# Reading mutations in a minibinder against an acyl-CoA hydrolase

The binder covers an exposed strand edge, the neighbouring helix and the surrounding loops of an acyl-CoA hydrolase from Lacticaseibacillus. Every structure and outcome here comes from computational prediction, and no binding was measured.

Target sequence: MKSSETLATATFRIFPKQLNNHGTVFGGQMMAWLDDVTSVSAQRFARAEIVTGSFDHIRFEQPAKIGDALEIQTYVTGVGTRSLEVFAKLIGEHLMTGERFLVGTAFATYVVVGPDYVAPSLAYDTVEAQAVHAGYAERRSQGKLAVDLDLS

Starting binder, 64 residues: MNFDFMARGYTADVTVTQFDNPDGTYARRFDNDVFDKDGNLIDKFTSTLFYDKDGNLVRIVEEQ

Structure prediction before any mutation:
């Protein structure tokens, strides 16, 4: 299986009801979106029952606001015996101009449950996926993401 | 949580806990630890997301 085959993408429009008191989308609503989209990538890889245990190394670069769309792109970037890591890019788009910008990044850890699971092999088939995967062991022991990200 | 400090290279780590009800509804609780650019813990808050039995998000509760 290739990491690109686990790609999940969703786009959300920013509405006033989703904003905090400072005019940004963070907290429960963003976590709901991340949880949904990352779970699709995890399910595509595992094809088995999964549970999520954490979101780690969430990094904020630039806020999404009213007038923006938020696109979440996710794919599997690390595989253990019964665990997997899903990488998430949060990409903003200024809807009036089409300019795209990095809102942030995150990593989700999923655990596969059930007695008959055998992890598929995974090939990291893009330059970005290879670079993100190269940091997998470091992230399990704490580290920062330091790779060039595709915003297209 | 304030977008200004969240947008300037701040980070968060989130622990997820799921609570299942007998009627098929469930909640997912997100415990957030927020760190500044230097790695200092600057905030902790909890977001709990409540789902109906079809998986629709019906309520969000946030606590400090």
């Amino acid at each position: 299986m290739k990491s690109s085959e686990t790609l999940a993408t969703a786009t959300f429009r920013i509405f006033p009801k989703q904003l905090n008191n400072h005019g940004t989308v963070f907290g429960g609503q963003m976590m709901a979106w991340l949880d949904d989209v990352t779970s699709v990538s995890a399910q595509r890889f595992a094809r088995a029952e999964i549970v999520t245990g954490s979101f780690d190394h969430i990094r904020f670069e630039q806020p999404a606001k009213i007038g923006d769309a938020l696109e979440i792109q996710t794919y599997v970037t690390g595989v253990g015996t019964r665990s997997l890591e899903v990488f998430a890019k949060l990409i903003g788009e200024h809807l009036m101009t089409g300019e795209r910008f990095l809102v942030g990044t995150a990593f989700a850890t999923y655990v596969v449950v059930g007695p008959d699971y055998v992890a598929p092999s995974l090939a990291y088939d893009t330059v970005e996926a290879q670079a993100v995967h190269a940091g997998y062991a470091e992230r399990r022991s704490q580290g920062k993401l330091a790779v060039d990200l595709d915003l297209s | 949580m304030n977008f200004d400090f969240m947008a300037r290279g701040y980070t968060a780590d989130v622990t997820v806990t799921q609570f299942d009800n007998p009627d098929g509804t469930y909640a997912r609780r997100f415990d957030n630890d927020v760190f500044d650019k230097d790695g200092n813990l600057i905030d902790k808050f909890t977001s709990t997301l409540f789902y109906d039995k079809d998986g629709n998000l019906v309520r969000i509760v946030e606590e400090q």

The binder's first strand pairs with target residues Gly53 to Phe60, while its other strands face the helix spanning target Gly28 to Asp35. Each trial is compared with the reference, the best design up to that point. Residues belong to the binder unless marked as the target's.

## Trial 1: p.Met6Leu/p.Leu57Ile

Met6 rests against target Phe26 and Phe60, and Leu57 grazes target Gln29 and Ala32. Would these loop mutations tighten or loosen the predicted grip?

Prediction: Loosen it. The variant cannot be placed reliably on the target, so its contacts offer no explanation and neither mutation can be singled out.

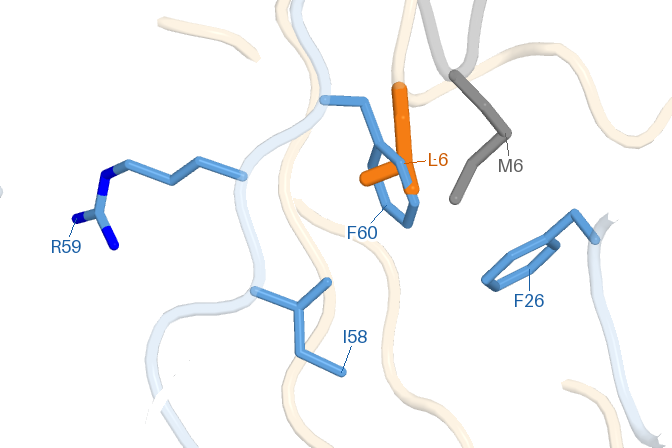
p.Met6Leu overlaid on the starting pose near target Phe26 and Phe60, with the old side chain gray, the new one orange and target residues blue. In every panel, a dashed line is a polar contact in that particular model; the text counts only contacts that most of the models share.

## Trial 2: p.Asn2Ser

Asn2, in the N-terminal loop, has no consistent partner on the target. Is the serine variant predicted to bind better, worse or the same?

Prediction: The same, roughly. Ser2 only brushes target His22, probably too lightly to matter. The reference is unchanged.

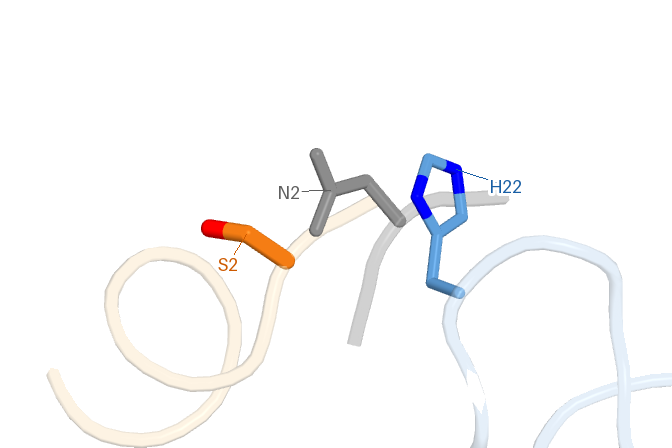
p.Asn2Ser beside target His22.

## Trial 3: p.Ala12Val

Ala12, in the first strand, touches target Ile58 and shares a backbone hydrogen bond with it. Is valine a favourable change for predicted binding?

Prediction: Neutral, so it is not kept. Val12 retains the bond and also reaches target Phe26 and Phe60, while Arg28 loses its packing against target Asp35. There seems to be room for valine, but little reward.

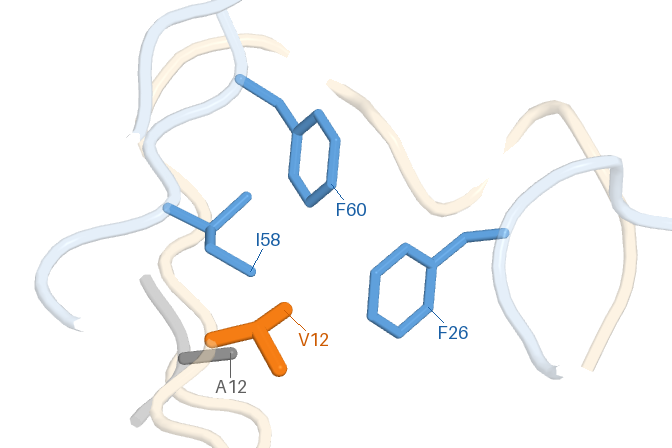
p.Ala12Val among target Phe26, Ile58 and Phe60.

## Trial 4: p.Met6Pro/p.Arg8Pro

In the loop before the first strand, Met6 lies against target Phe26 and Phe60, and Arg8 skims the latter. Are two prolines expected to strengthen binding?

Prediction: Yes, likely, and this becomes the reference. Pro6 keeps both aromatic contacts, Pro8 meets target Glu61, and Phe5 gains target Pro63. Proline restricts the backbone, so the pair may hold the loop in a shape that fits.

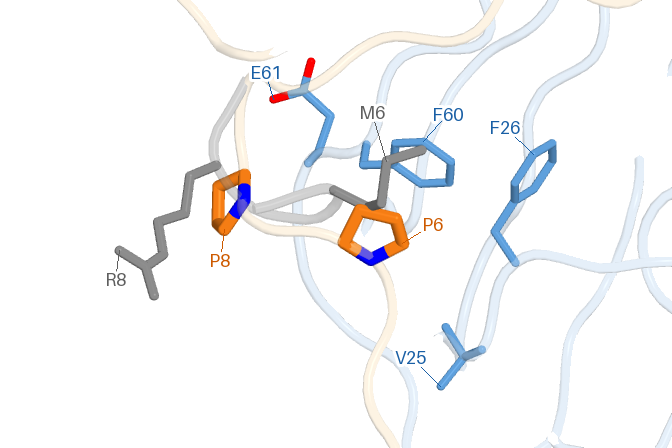
p.Met6Pro/p.Arg8Pro near target Phe26, Phe60 and Glu61.

## Trial 5: p.Asp13His

Asp13, in the first strand, hydrogen-bonds to the backbone of target His57 and sits near the like charge of target Asp56. Would histidine tighten or loosen the modelled grip?

Prediction: Neither, likely. His13 removes the repulsion and bonds to target Asp56 but gives up the earlier bond, possibly an even trade. Asp13 stays.

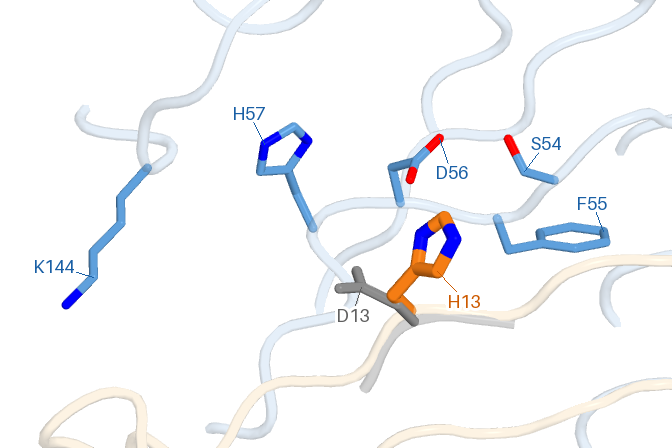
p.Asp13His near target Asp56 and His57.

## Trial 6: p.Asn32Ile

Asn32, in the second strand, leans on target Phe26. Does the isoleucine variant bind better, worse or the same in the model?

Prediction: Better, and it is carried forward. Ile32 only grazes target Met31, but Met1 and Phe3 now engage target Asn20, and Phe3 reaches target Phe26. Ala12 and Val16 lose some contact with the target strand. The benefit may be indirect, with a strand-favouring, nonpolar residue helping the N-terminus settle.

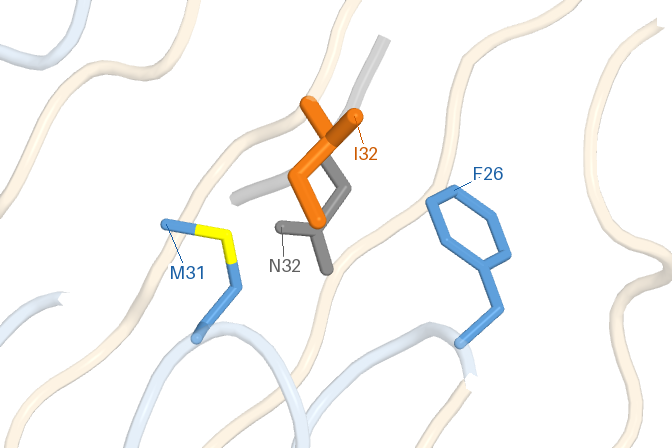
p.Asn32Ile near target Phe26 and Met31.

## Trial 7: p.Tyr10Asp

Tyr10, in the first strand, pairs backbone to backbone with target Phe60. Does the model count aspartate here as favourable?

Prediction: Neutral, and the reference stands. The pairing survives, and Asp4 gains a hydrogen bond to target His22. A contact made through the backbone apparently does not need the ring.

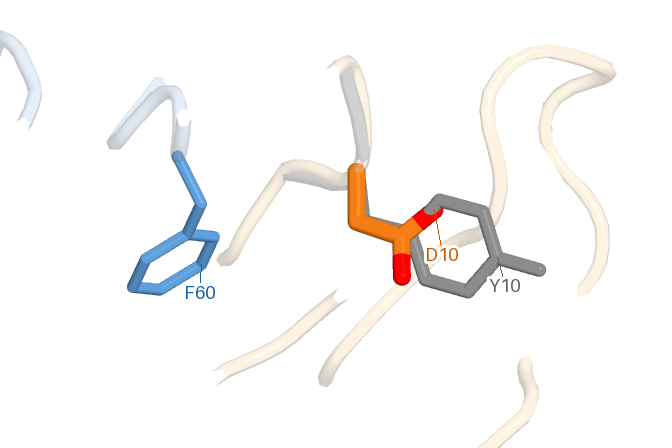
p.Tyr10Asp beside target Phe60.

## Trial 8: p.Asp13His

Asp13 still bonds to the backbone of target His57, close to target Asp56. With Ile32 now present, is histidine expected to strengthen binding?

Prediction: No, probably neutral, so it is set aside. His13 again switches the bond to target Asp56. Ala12 regains its packing with target Ile58 while Met1 leaves target Asn20, with no evident net gain.

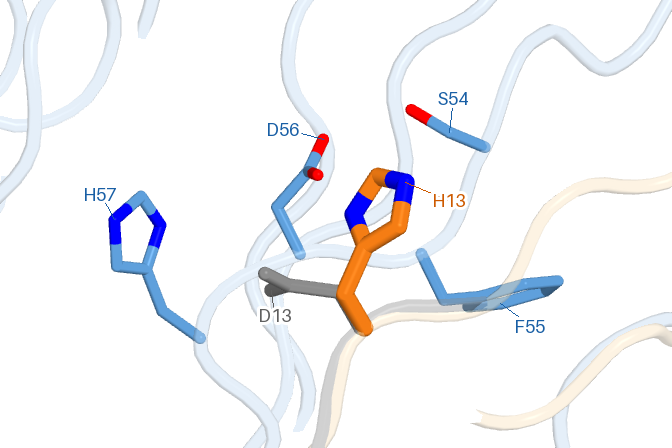
p.Asp13His beside target residues Ser54 to His57.

## Trial 9: p.Phe30Tyr/p.Ile32Leu/p.Leu49His

Phe30 sits against target Met31, Asp35 and Phe55, and Ile32 brushes target Met31. Leu49, in the third strand, covers target Gly28 and Ala32. Would this trio tighten or loosen the predicted hold?

Prediction: Loosen it, so all three are dropped. Tyr30 bonds to target Asp35 but leaves target Phe55, His49 bonds to the backbone of target Gly28, and Leu32 skims target Phe26. Ile60 loses target Gln29. Burying polar histidine against the helix may cost more than its bond repays, though no mutation is isolated.

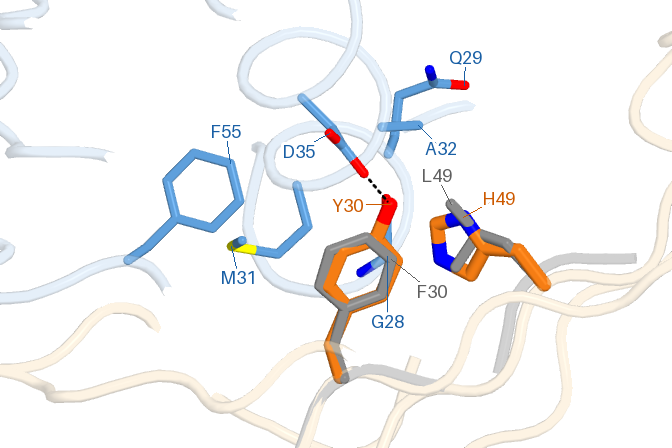
p.Phe30Tyr and p.Leu49His near target Gly28, Met31, Ala32, Asp35 and Phe55.

## Trial 10: p.Asp13His/p.Arg28Lys

Asp13 bonds to target His57's backbone. Arg28, in the second strand, forms a salt bridge with target Asp35 and a hydrogen bond with target Thr52. Is this variant's computed binding better, worse or the same?

Prediction: About the same, and neither mutation is kept. His13 bonds to target Asp56 and the backbone of target Phe55. Lys28 preserves the salt bridge without the threonine bond, suggesting that positive charge is what counts here.

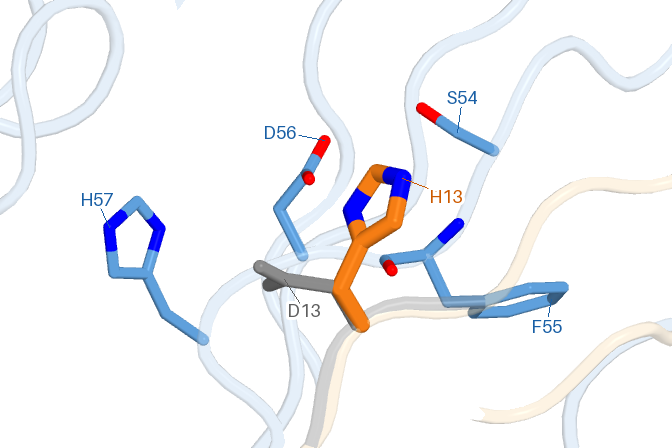
p.Asp13His near target Phe55 and Asp56.

## Trial 11: p.Ala27Glu

Ala27, in the second strand, makes no lasting contact with the target. Is glutamate predicted to be a favourable replacement?

Prediction: Neither favourable nor harmful. Glu27 finds no partner either, presumably because it lies outside the interface. Ala27 stays.

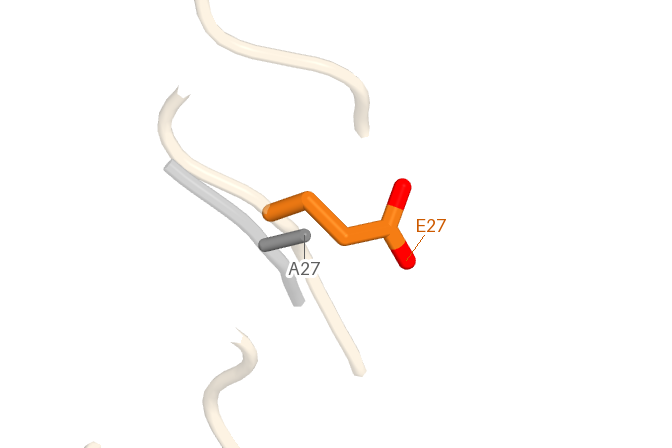
p.Ala27Glu, with no target residue near enough to draw.

## Trial 12: p.Ala7Lys/p.Thr15Pro/p.Ser47Ala

Ala7, in the loop, grazes target Phe60, and Thr15, in the first strand, grazes target Gly53. Ser47, in the third strand, bonds to target Gly28's backbone. Is this set expected to strengthen binding?

Prediction: Yes, likely, and all three join the reference. The new side chains touch only lightly: Lys7 at target Phe60, Pro15 at target Gly53 and Ser54, and Ala47 at target Gly28. However, Val16 recovers its backbone bond with target Gly53 and meets target Ser54, while Ala12 regains target Ile58. Better seating of the strand may explain the gain, which belongs to the set as a whole.

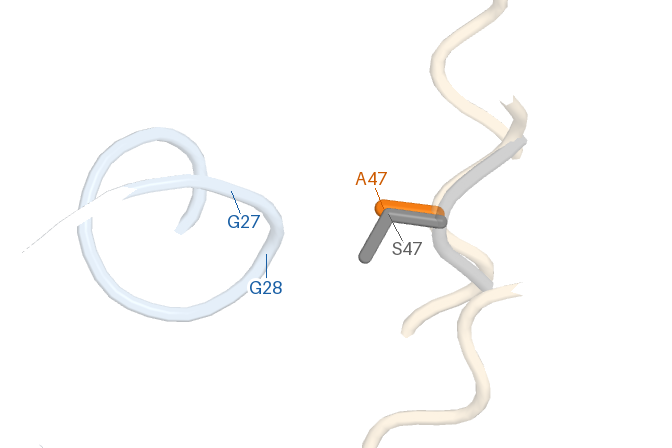
p.Ser47Ala beside target Gly27 and Gly28.

## Trial 13: p.Ala12Val/p.Tyr51Ala

Ala12 now pairs with target His57 and Ile58 and nestles against target Ile58 and Phe60. Tyr51, in the third strand, just reaches target Asp35. Would these mutations tighten or loosen the computed grip?

Prediction: Loosen it greatly, and both are discarded. Val12 loses the bond to target His57, Ala51 loses touch with the target, and Met1 and Asn2 release target Asn21. Valine alone was neutral earlier, so the missing tyrosine may have supported the binder's fold, although the background has changed too.

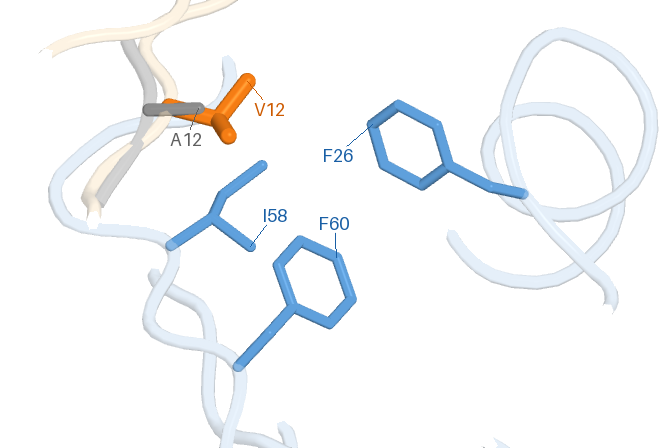
p.Ala12Val near target Phe26, Ile58 and Phe60.

## Trial 14: p.Met1Ser/p.Tyr10Glu/p.Phe30Tyr

Met1 touches target Asn20 and pairs with target Asn21's backbone. Tyr10 pairs with target Phe60, and Phe30 contacts target Met31, Asp35 and Phe55. Is predicted binding better, worse or the same after these mutations?

Prediction: Much the same, leaving the reference in place. These contacts all persist, Tyr30 adds a bond to target Asp35, and Arg28 loses target Thr52. Tyrosine seems tolerable, which points toward His49 or Leu32 as the trouble in trial 9.

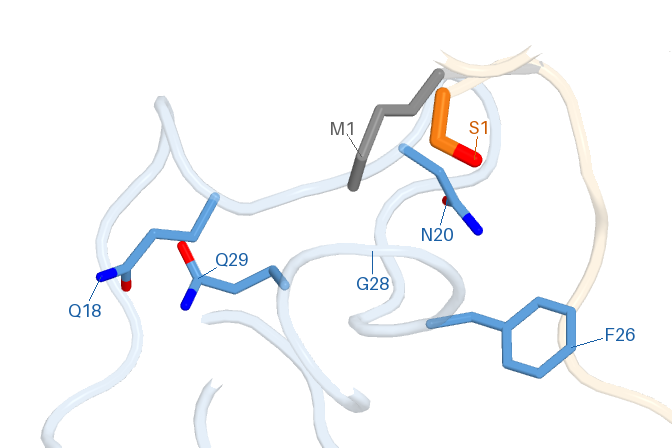
p.Met1Ser near target Gln18, Asn20 and Phe26.

## Trial 15: p.Val14Thr/p.Ala47Leu/p.Glu62Phe

Val14 pairs with target Phe55 and presses against it and target Met31. Ala47 skims target Gly28, whose backbone bonds to Glu62 in the fourth strand. Does the model find this combination favourable?

Prediction: No, unfavourable, so it is dropped. Thr14 loses target Met31, Leu47 presses on target Gly28, and Phe62 has no stable partner. The bonds to target Asn21 also disappear. Polarity at a greasy spot, crowding at the helix and the lost glutamate bond could each contribute.

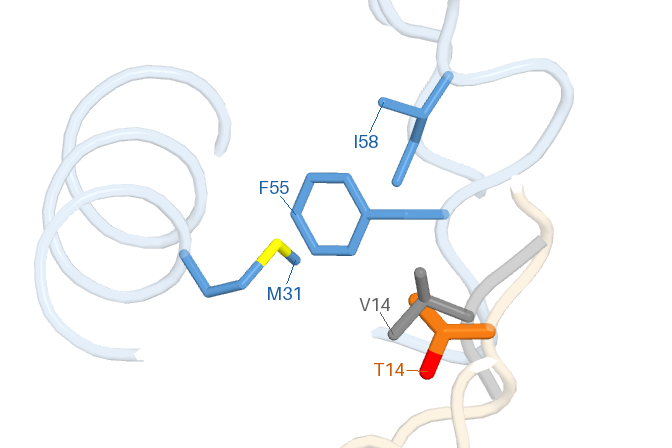
p.Val14Thr near target Met31, Phe55 and Ile58.

## Trial 16: p.Phe5Asp

Phe5, in the N-terminal loop, lies among target Phe26, Phe60, Gln62, Pro63 and Val103. Is aspartate expected to strengthen binding?

Prediction: No, it probably weakens it, and Phe5 stays. Asp5 turns to target His22 and bonds to target Asn20 and Thr24, while neighbouring loop contacts rearrange. The new polar bonds apparently cannot compensate for vacating a largely hydrophobic pocket.

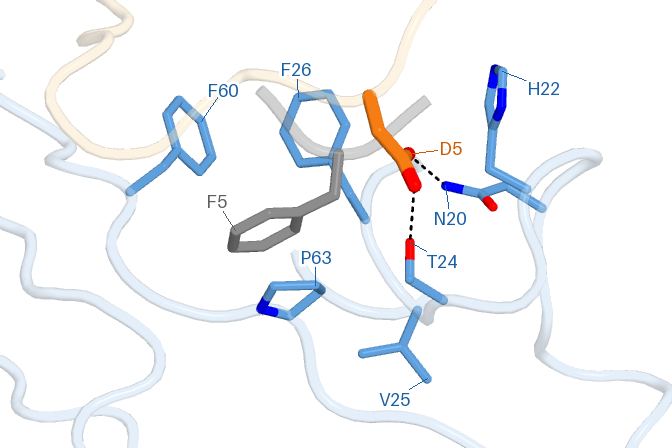
p.Phe5Asp near target Asn20, His22, Thr24, Phe26, Phe60 and Pro63.

## Trial 17: p.Arg28Tyr/p.Ala47Pro

Arg28 holds target Asp35 by a salt bridge and target Thr52 by a hydrogen bond, while Ala47 brushes target Gly28. Would this pair tighten or loosen the modelled hold?

Prediction: Loosen it sharply, so neither is retained. Tyr28 merely rests on target Asp35, Pro47 meets target Gly28, and N-terminal bonds to target Asn20 and Asn21 are lost. Removing the charge and placing proline within a strand are both plausible causes.

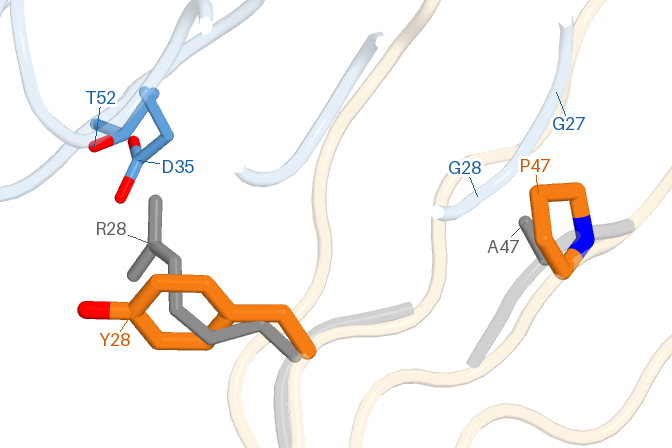
p.Arg28Tyr/p.Ala47Pro near target Gly27, Gly28, Asp35 and Thr52.

## Trial 18: p.Pro8Ile

Pro8, just before the first strand, sits against target Glu61. Is the isoleucine variant predicted to bind better, worse or the same?

Prediction: Far worse, and Pro8 stays. Ile8 still touches target Glu61, but the binder moves on the target and its N-terminus loses the bonds to target Asn20 and Asn21. Proline's value therefore seems to lie in shaping the loop.

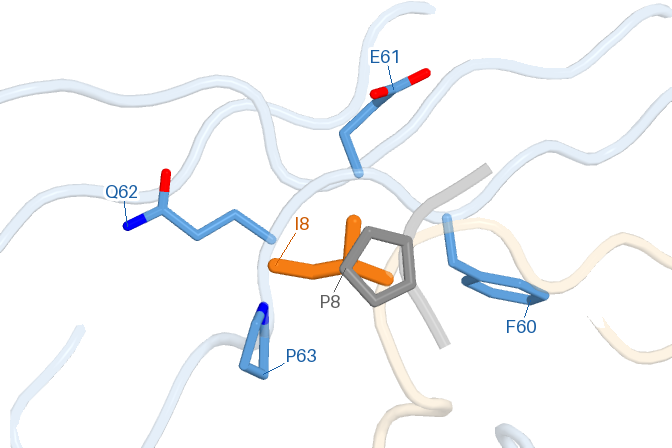
p.Pro8Ile beside target residues Phe60 to Pro63.

## The final design

The best design comes from trial 12 and carries p.Met6Pro/p.Ala7Lys/p.Arg8Pro/p.Thr15Pro/p.Asn32Ile/p.Ser47Ala. It is predicted to bind far better than the start, with a confidently modelled interface.

Final sequence: MNFDFPKPGYTADVPVTQFDNPDGTYARRFDIDVFDKDGNLIDKFTATLFYDKDGNLVRIVEEQ

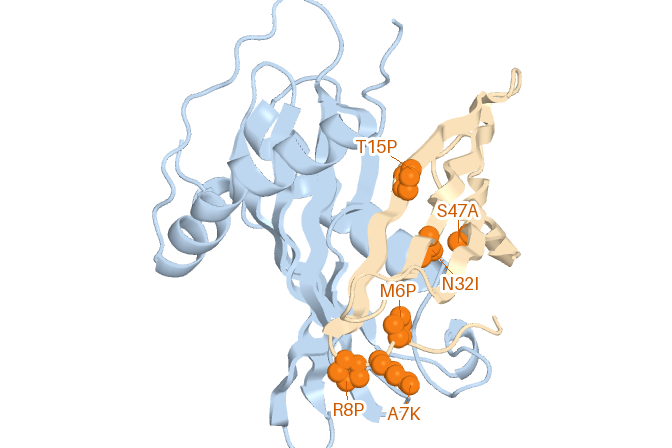
The whole final complex, with the target pale blue, the binder pale orange and the side chains that differ from the start as orange spheres.

## What the target wants

The predictions favour a binder strand, Gly9 to Val16, paired along the target's strand edge. Side chains can vary at positions 10 and 13, while Ala12 and Val14 supply compact nonpolar packing.

They also favour a proline-shaped loop, particularly with Pro8, and an aromatic Phe5 against target Phe26 and Phe60. The N-terminus reaches target Asn20 and Asn21, contacts that fray in several of the poorer variants.

Over the target helix, the preferred arrangement has a positive charge at 28 for target Asp35, an aromatic ring at 30 and isoleucine at 32. It also keeps a small residue at 47, nonpolar Leu49 and Ile60, and Glu62 bonded to target Gly28.

The clearest changes to avoid are aspartate at 5 and isoleucine at 8. Polar residues at 14 or 49, bulk or proline at 47, and the loss of Tyr51, Glu62 or the charge at 28 are also suspect, though each was tried only in combination.